# Editing a nanobody against ExsA

The most distinctive residue of this site was a glycine at the end of a target helix, where the lack of a side chain left the backbone exposed beside two arginines. The target was the exoenzyme S synthesis regulatory protein ExsA from Methylobrevis pamukkalensis, possibly a single domain of it, and the binder was a nanobody. All structures and outcomes here came from a computational model and remain unverified by experiment.

Target sequence: MDRLLEFVEAHLEDDLSVEDLAKALDLSRFHFSRIFRTTTSQSPYQFLLERRIRRSTDLLRSSTLSIAEIATKCGFRSVPQFEEAFRRGIGVRPIRYRADLE

Starting nanobody: QVQLQESGGGLVQAGGSLRVSCAASGRPVSRYSTAWFRQAPGKEREFLAAMNEFGTTLYGDSVRGRFTISRDYAKNSVDLQLDGLRPEDTAVYYCAAKSGIFLTSDESEYAYWGQGTQVTVSS

A model of the two together, with the target as the first chain:
């Protein structure tokens, strides 16, 4: 578990897929997904998405980067994708989250 | 890893209110996404509400406006306030928890479950 988390954190900016994670651990896609869900109670995709959102909260707090820059640095392919995922997890839009920190 | 215990069930008359609580041991309940389900005899388990560590909520359609999920940090619990109770709300109320921040009504996504608390609503 801890090694899987460390691996994911090291590659958050990369365009990772479930296949990429499985290949890195020398597992089939189906075997990896089954083990991952049993161990973490999450799908690999939801896990990656959550880690990216948590990193974005750190960047919103610690930097003056724009919302678009943060989306890119956290591995999101578009600002709309980032904002929807952020709202689903955090409950507010990224710009509102940053404003509330002040 | 986490053990869940529901409390607060009981007998109440129609139109009444009741508060059920989900306490966690081992780890803080705030570290999980926590949900409430219920199951009446002979029926499928029904999603009621969920809350994540950030306070984001999700409600089932049938209970929106009548039930309110909240966190009590002093008791390390996630509570469900049941208002406007009707006889059809009679069921065992279950607390469940999952890792991760994304909420879902799909009971298969919840790894940890309490034993349930009975709520009975009389006419």
């Amino acid at each position: 578990m801890d090694r899987l988390l460390e691996f994911v954190e090291a590659h958050l900016e990369d365009d990772l897929s479930v296949e990429d994670l499985a290949k890195a651990l020398d597992l089939s896609r189906f075997h990896f997904s089954r083990i991952f869900r049993t161990t973490t109670s999450q799908s690999p995709y939801q896990f990656l998405l959550e880690r990216r959102i948590r990193r974005s909260t750190d960047l919103l707090r610690s930097s003056t980067l724009s919302i678009a820059e943060i989306a890119t640095k956290c591995g999101f392919r578009s600002v709309p994708q980032f904002e929807e995922a952020f709202r689903r997890g955090i409950g507010v839009r990224p710009i509102r989250y940053r404003a509330d920190l002040e | 890893q986490v053990q869940l215990q529901e409390s607060g069930g009981g007998l109440v008359q129609a139109g009444g209110s009741l508060r059920v609580s989900c306490a966690a041991s081992g780890r803080p309940v705030s570290r999980y996404s926590t949900a409430w389900f219920r199951q009446a005899p002979g029926k499928e388990r029904e999603f009621l509400a969920a809350m994540n560590e950030f306070g984001t909520t999700l409600y089932g359609d049938s209970v929106r406006g009548r039930f309110t999920i909240s966190r009590d940090y002093a008791k390390n619990s996630v509570d469900l306030q049941l208002d406007g109770l009707r006889p059809e709300d009679t069921a065992v109320y279950y607390c469940a928890a999952k890792s991760g921040i994304f909420l879902t009504s799909d009971e298969s996504e919840y790894a940890y479950w309490g034993q349930g608390t009975q709520v009975t609503v009389s006419s």

Residues were numbered sequentially along each chain, without an antibody numbering scheme. The glycine was target G89. From the binder's CDR2, N52 hydrogen-bonded to its backbone, T56 to the backbone of G89, I90 and G91, and E53 formed a salt bridge with target R54, while F54 rested on I90. In CDR3, I101 and F102 lay against target E50 and G89. Each design was compared with the parent sequence, meaning the best found up to that point.

## Design 1: T56S

T56S in CDR2 was predicted to be neutral. The binder's threonine had hydrogen-bonded to the target backbone from G89 to G91 and leaned on G91, whereas serine only grazed that stretch. The contacts did not explain why this loss cost so little. The parent sequence was kept.

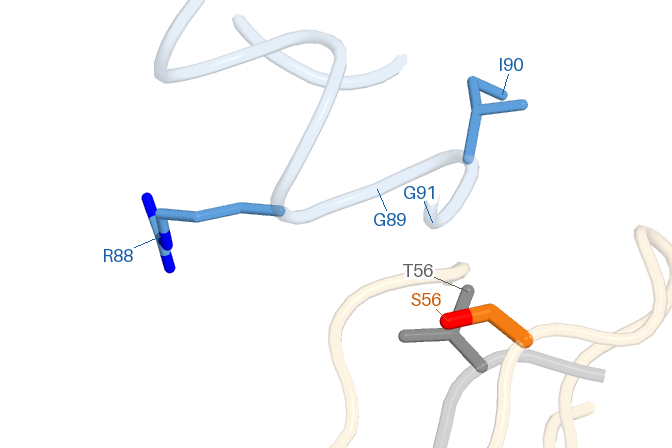
Binder edit T56S near target R88, G89, I90 and G91, with the old side chain gray, the new one orange and target residues blue. Dashes in these pictures mark polar contacts in a single prediction; the text goes by what most predictions agree on, which may be fewer bonds.

## Design 2: G100V

G100V in CDR3 was disfavored by the calculation. The binder's glycine had made only faint contact with target Q42 and E50, and valine settled against Q42 and Q46. The added contact did not pay, perhaps because the loop needed glycine's backbone freedom. The edit was dropped.

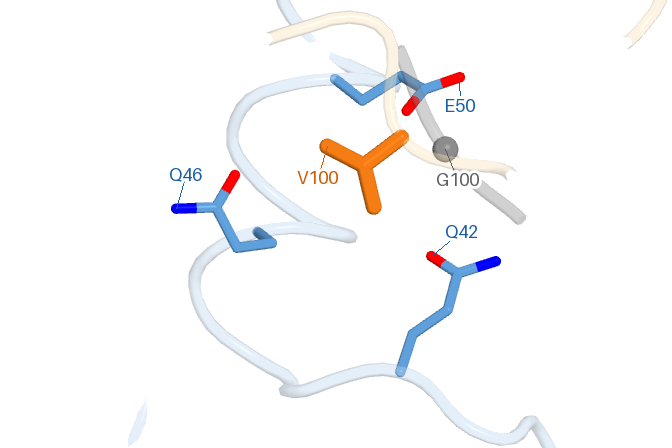
Binder edit G100V beside target Q42, Q46 and E50.

## Design 3: N52Y

With N52Y in CDR2, predicted affinity decreased sharply. The binder's asparagine had hydrogen-bonded to the backbone of target G89, and with tyrosine the model could not place the nanobody reliably. A large ring was probably a poor substitute for a compact amide so near the target's main chain. N52 stayed.

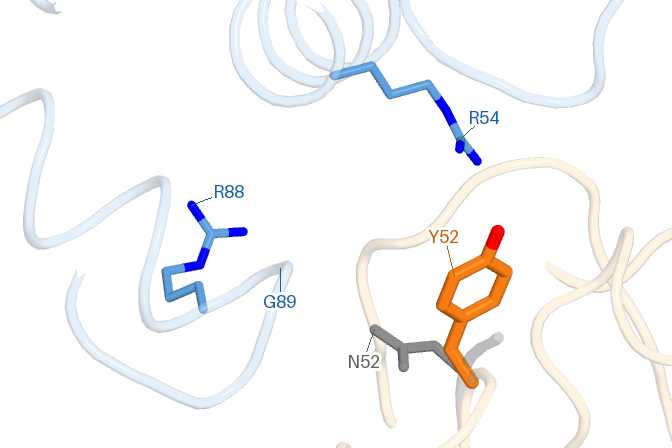
Binder edit N52Y, laid onto the earlier design's pose, with target R54, R88 and G89.

## Design 4: F54T

F54T in CDR2 scored far below the parent sequence. The binder's ring had rested on target I90, and the threonine variant had no dependable binding mode. The starting arrangement may have relied on that hydrophobic contact, which a small polar residue would struggle to supply. The edit was discarded.

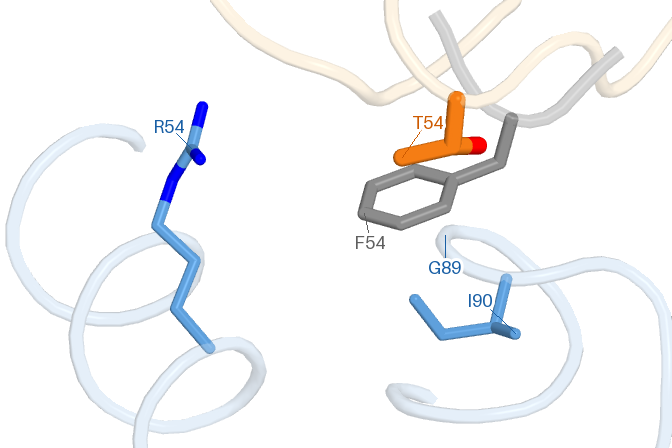
Binder edit F54T near target R54, G89 and I90.

## Design 5: F102T

F102T in CDR3 was predicted to be strongly deleterious. The binder's phenylalanine had lain among target L49, E50, R88 and G89, and without it the modelled complex became uncertain. Threonine was presumably too small and polar to cover the leucine and the aliphatic stems of its charged neighbors. It was not retained.

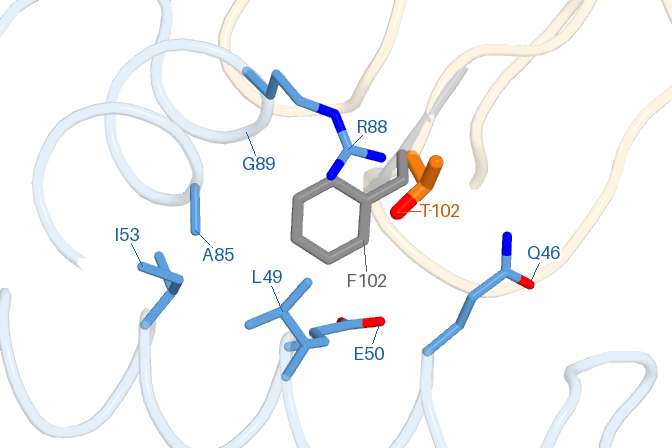
Binder edit F102T, laid onto the earlier design's pose, among target Q46, L49, E50, I53, A85, R88 and G89.

## Design 6: F54V and T56L

The CDR2 pair F54V and T56L was expected to reduce affinity greatly. It removed both the ring that touched target I90 and the hydroxyl that could bond to the backbone around G89, and no reliable pose emerged. Either loss could have been responsible. Neither edit was kept.

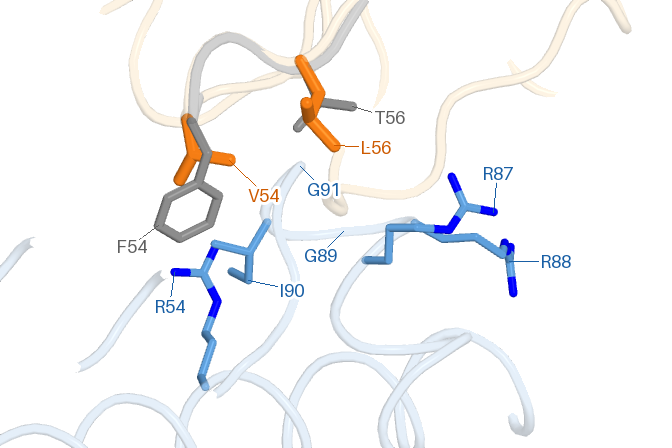
Binder edits T56L and F54V, laid onto the earlier design's pose, with target R54 and R87 through G91.

## Design 7: S99P and I101T

Together, S99P and I101T in CDR3 were heavily disfavored by the calculation. Binder S99 had skimmed target T40 and Q42, while I101 had touched E50 and G89 and bonded to E50 through its backbone. The variant's placement was unresolved. Proline may have constrained the loop, or threonine offered too little nonpolar surface. Both were set aside.

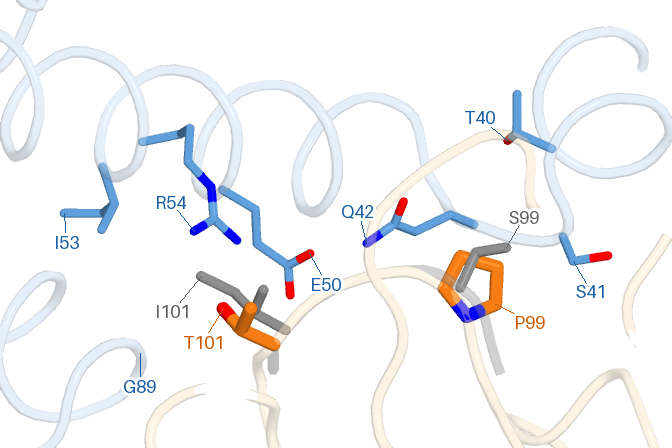
Binder edits I101T and S99P with target T40, S41, Q42, E50, I53, R54 and G89.

## Design 8: S99G and G100M

Predicted affinity decreased with S99G and G100M in CDR3. The light contacts of binder position 99 shifted from target T40 and Q42 to E50 and R54, and methionine lay against Q42, F47 and E50. Moving the glycine one position earlier may have reshaped the loop, though the edits could not be judged separately. The parent sequence stood.

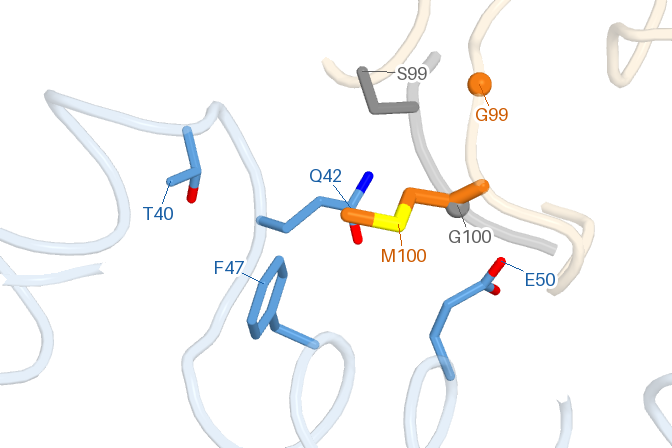
Binder edits G100M and S99G near target T40, Q42, F47 and E50.

## Design 9: N52S and G100E

The design combining N52S in CDR2 with G100E in CDR3 scored well below the parent sequence, by a large margin. No trustworthy complex was modelled. Serine might have been too short to keep the asparagine's bond to target G89, and glutamate would have brought a like charge near target E50. The pair was abandoned with the cause unresolved.

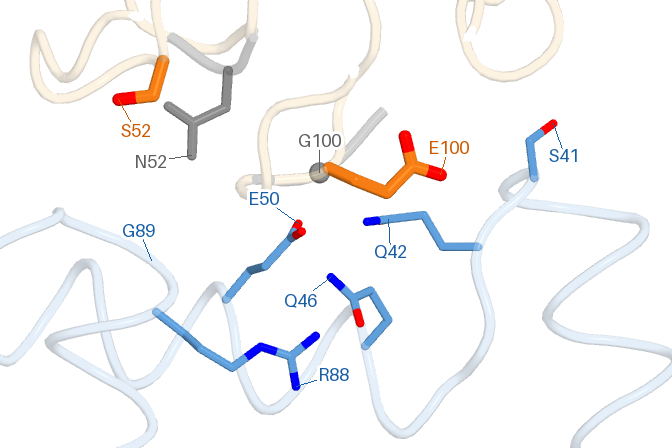
Binder edits G100E and N52S with target S41, Q42, Q46, E50, R88 and G89.

## Design 10: G100Y

G100Y in CDR3 was expected to reduce affinity. Tyrosine pressed against target Q42 and E50, which the binder's glycine had scarcely reached. As with valine, more contact came with a poorer result, suggesting that loop shape mattered more here than buried surface. Glycine remained.

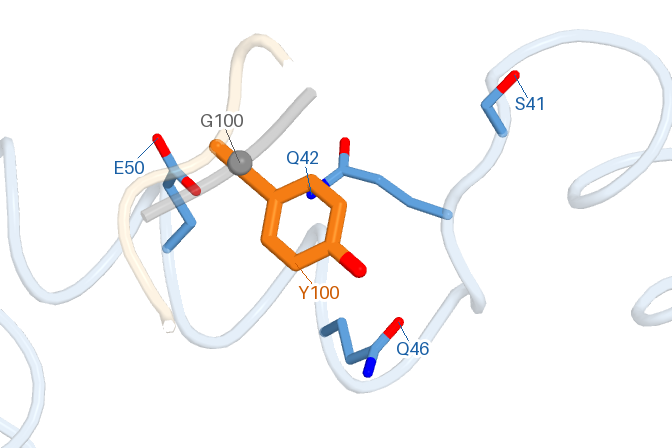
Binder edit G100Y beside target S41, Q42, Q46 and E50.

## Design 11: F54N and E109H

Predicted affinity decreased steeply with F54N in CDR2 and E109H in CDR3, and the nanobody's position became uncertain. Binder F54 had covered target I90, while E109 had lain at the fringe of R37, S41 and Q46. Losing the ring fitted the F54T result, but removing a negative charge near R37 could also have contributed. Both edits were dropped.

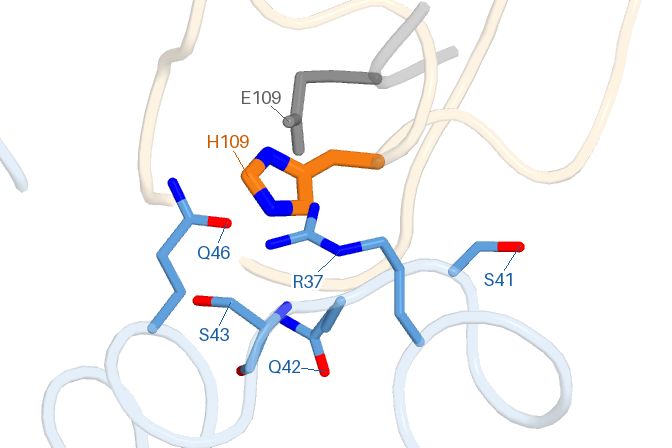
Binder edit E109H near target R37, S41, Q42, S43 and Q46.

## Design 12: G100A and F102D

G100A with F102D, both in CDR3, was predicted to be highly deleterious. The model found no convincing arrangement. Aspartate would have put a charge where the binder's ring had met target L49 and E50, a plausible mismatch, although alanine also removed the flexible glycine near Q42. The parent sequence was unchanged.

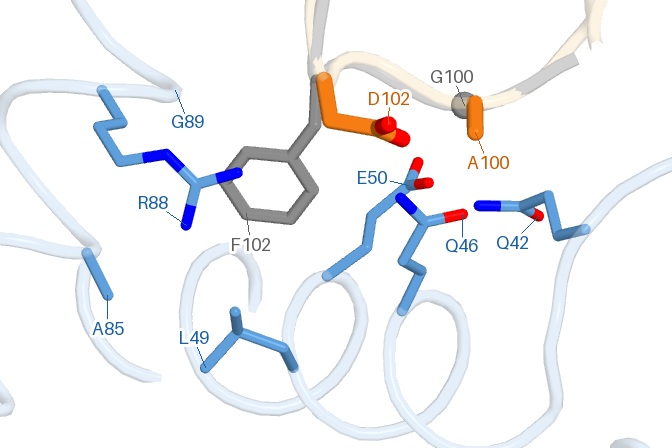
Binder edits F102D and G100A, laid onto the earlier design's pose, with target Q42, Q46, L49, E50, A85, R88 and G89.

## Design 13: F102I

F102I in CDR3 was favored by the calculation. Isoleucine kept the ring's contacts with target L49, E50, R88 and G89, reached I53 as well, and bonded to E50 through its backbone. A branched hydrophobic side chain apparently fitted this patch better than a flat ring.

The interface also shifted toward CDR3. Binder K98 gained a salt bridge with target E50, L103 a main-chain hydrogen bond with the backbone of R88, and S108 a backbone bond to R37. In CDR2, E53 lost its salt bridge with target R54, F54 its seat on I90, and T56 its bond to G91. This design became the parent sequence.

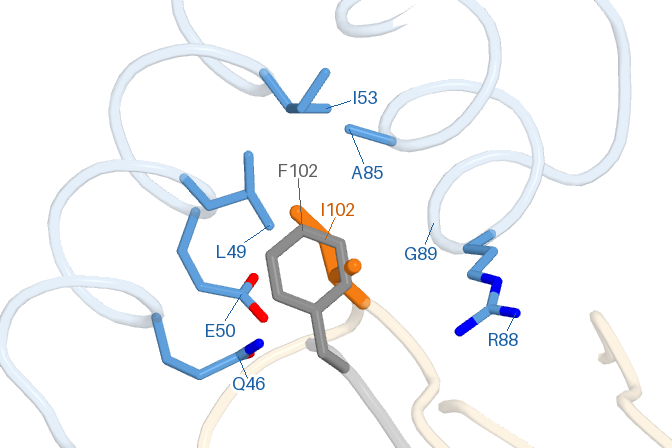
Binder edit F102I among target Q46, L49, E50, I53, A85, R88 and G89.

## Design 14: T56R

T56R in CDR2 scored far below the new parent sequence. The binder's threonine had still bonded to the backbone of target G89 and touched G91, but the arginine variant could not be placed with confidence. Its length, or its positive charge near target R87 and R88, may have been at fault. It was rejected.

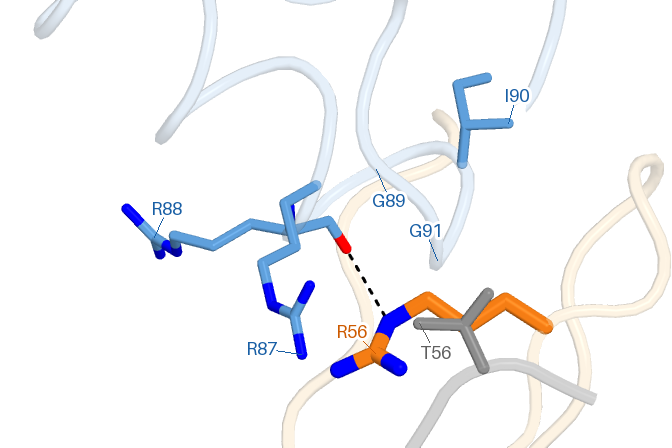
Binder edit T56R beside target R87 through G91.

## Design 15: L103I

The calculation strongly disfavored L103I in CDR3. The binder's leucine had shared a main-chain hydrogen bond with target R88, and its isomer left the binding mode in doubt. Branching next to the backbone may have disturbed the geometry of that bond, though the contacts alone could not establish this. Leucine stayed.

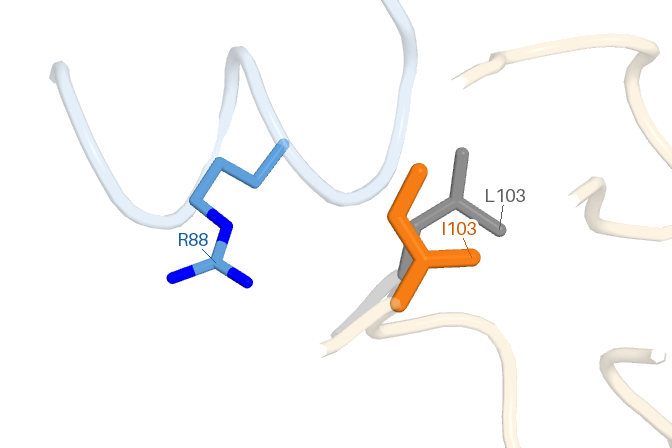
Binder edit L103I next to target R88.

## Design 16: T56S

T56S, now made alongside I102, was predicted to be deleterious. Serine bonded to the backbone of target G89 and G91 but gave up threonine's close packing against G91. Binder I101 gained contact with target E50, while K98 lost its salt bridge and I102 lost both its bond to E50 and its contact with R88. The methyl group may have helped hold the shifted pose, which would explain why a once neutral edit now had a cost. T56 was retained.

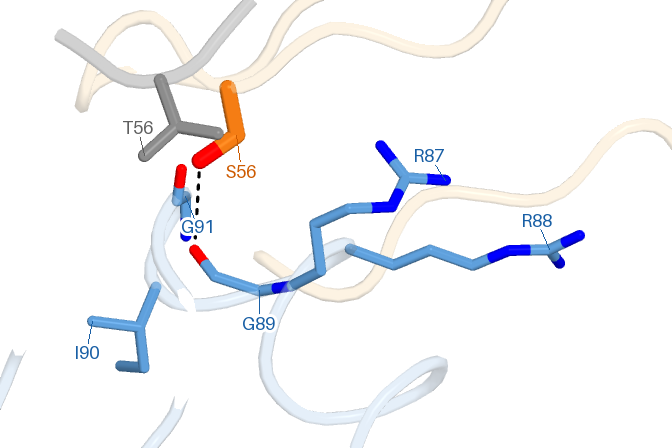
Binder edit T56S near target R87 through G91.

## Design 17: I101Y and I102V

I101Y and I102V in CDR3 were together expected to reduce affinity substantially. Tyrosine kept the backbone bond to target E50 and the contact with G89, and added packing against E50 and a bond to its backbone. The shorter valine no longer reached I53, and binder T56 lost its bond to G89. These losses may have outweighed the gains, but neither edit was isolated, and neither was carried forward.

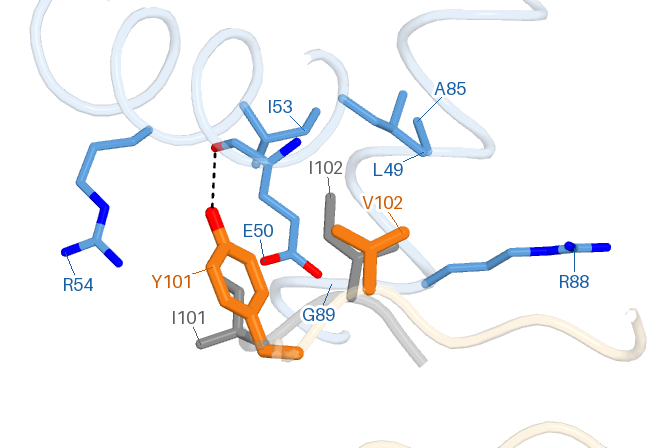
Binder edits I102V and I101Y with target L49, E50, I53, R54, A85, R88 and G89.

## Design 18: S99I

Predicted affinity increased with S99I in CDR3. The binder's backbone hydrogen bond to target Q42 persisted, and isoleucine additionally nestled against S41 and Q42. The larger side chain probably covered loop surface that serine had left open. This design became the parent sequence.

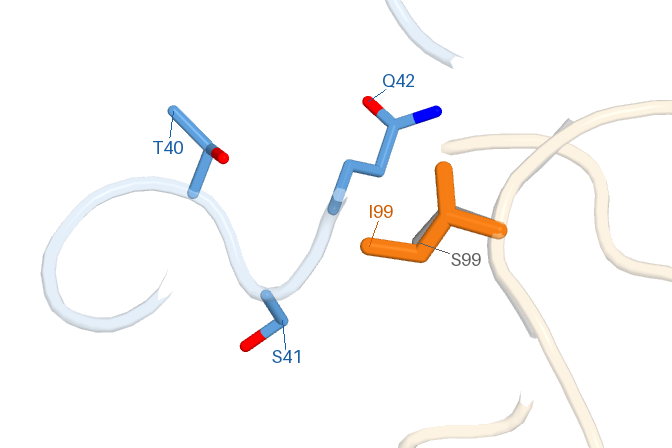
Binder edit S99I beside target T40, S41 and Q42.

## Design 19: F54Q and S108D

The combination of F54Q in CDR2 and S108D in CDR3 was predicted to be beneficial. The binder's ring had by now only brushed target G89, and glutamine similarly skirted G89 and I90. Aspartate kept the backbone bond to target R37, while binder T56 lost its bond to G89. The contacts did not explain the gain. A negative charge near R37 or a polar replacement for an idle ring might have helped, but neither edit could be credited alone. Both were kept.

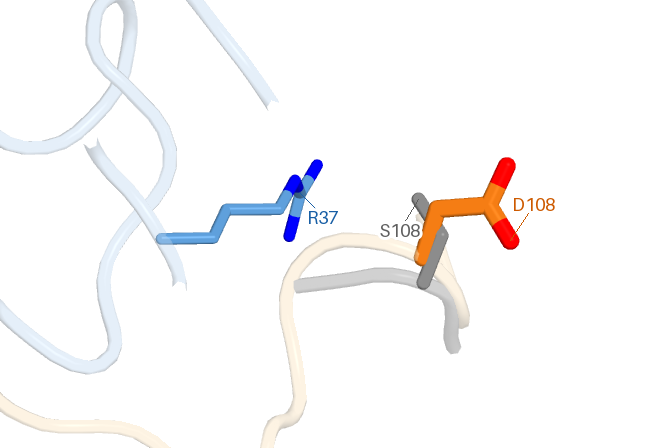
Binder edit S108D next to target R37.

## The final design

The best design carried F54Q, S99I, F102I and S108D. It scored far above the starting nanobody, and its interface was modelled with confidence.

Final nanobody: QVQLQESGGGLVQAGGSLRVSCAASGRPVSRYSTAWFRQAPGKEREFLAAMNEQGTTLYGDSVRGRFTISRDYAKNSVDLQLDGLRPEDTAVYYCAAKIGIILTSDEDEYAYWGQGTQVTVSS

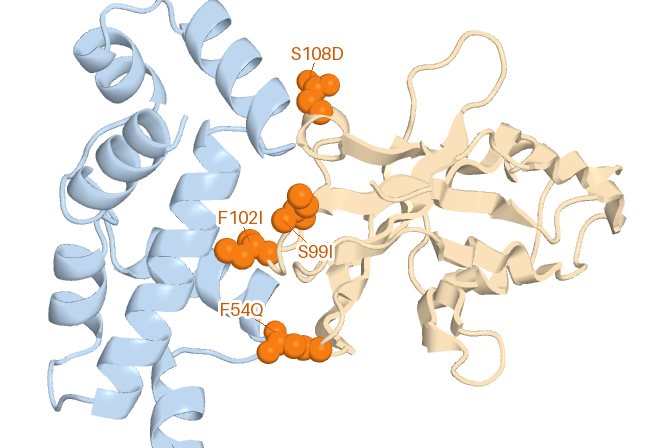
The whole final complex, with the target pale blue, the binder pale orange and side chains that differ from the start as orange spheres.

## What the predictions favored for this target

CDR3 carried most of the final interface. The predictions favored isoleucine at binder position 102, against target L49, E50, I53 and G89, and at position 99, against S41 and Q42. Target E50 paired with the positive charge of binder K98 and with the backbone of I101 and I102. Binder L103 bonded to the main chain of target R88, D108 to R37 through its backbone, and E109 to S43.

In CDR2, the predictions favored small polar residues near the exposed target backbone, with N52 bonded to G89 and T56 against G91, while binder L58 rested on target R88. A ring at position 54 appeared important only while it covered target I90.

The predictions argued against bulky replacements for binder N52 or T56, small polar residues at 102, and isoleucine at 103. They also favored keeping binder G100, since every design that replaced it scored below its parent sequence, even when it added contact.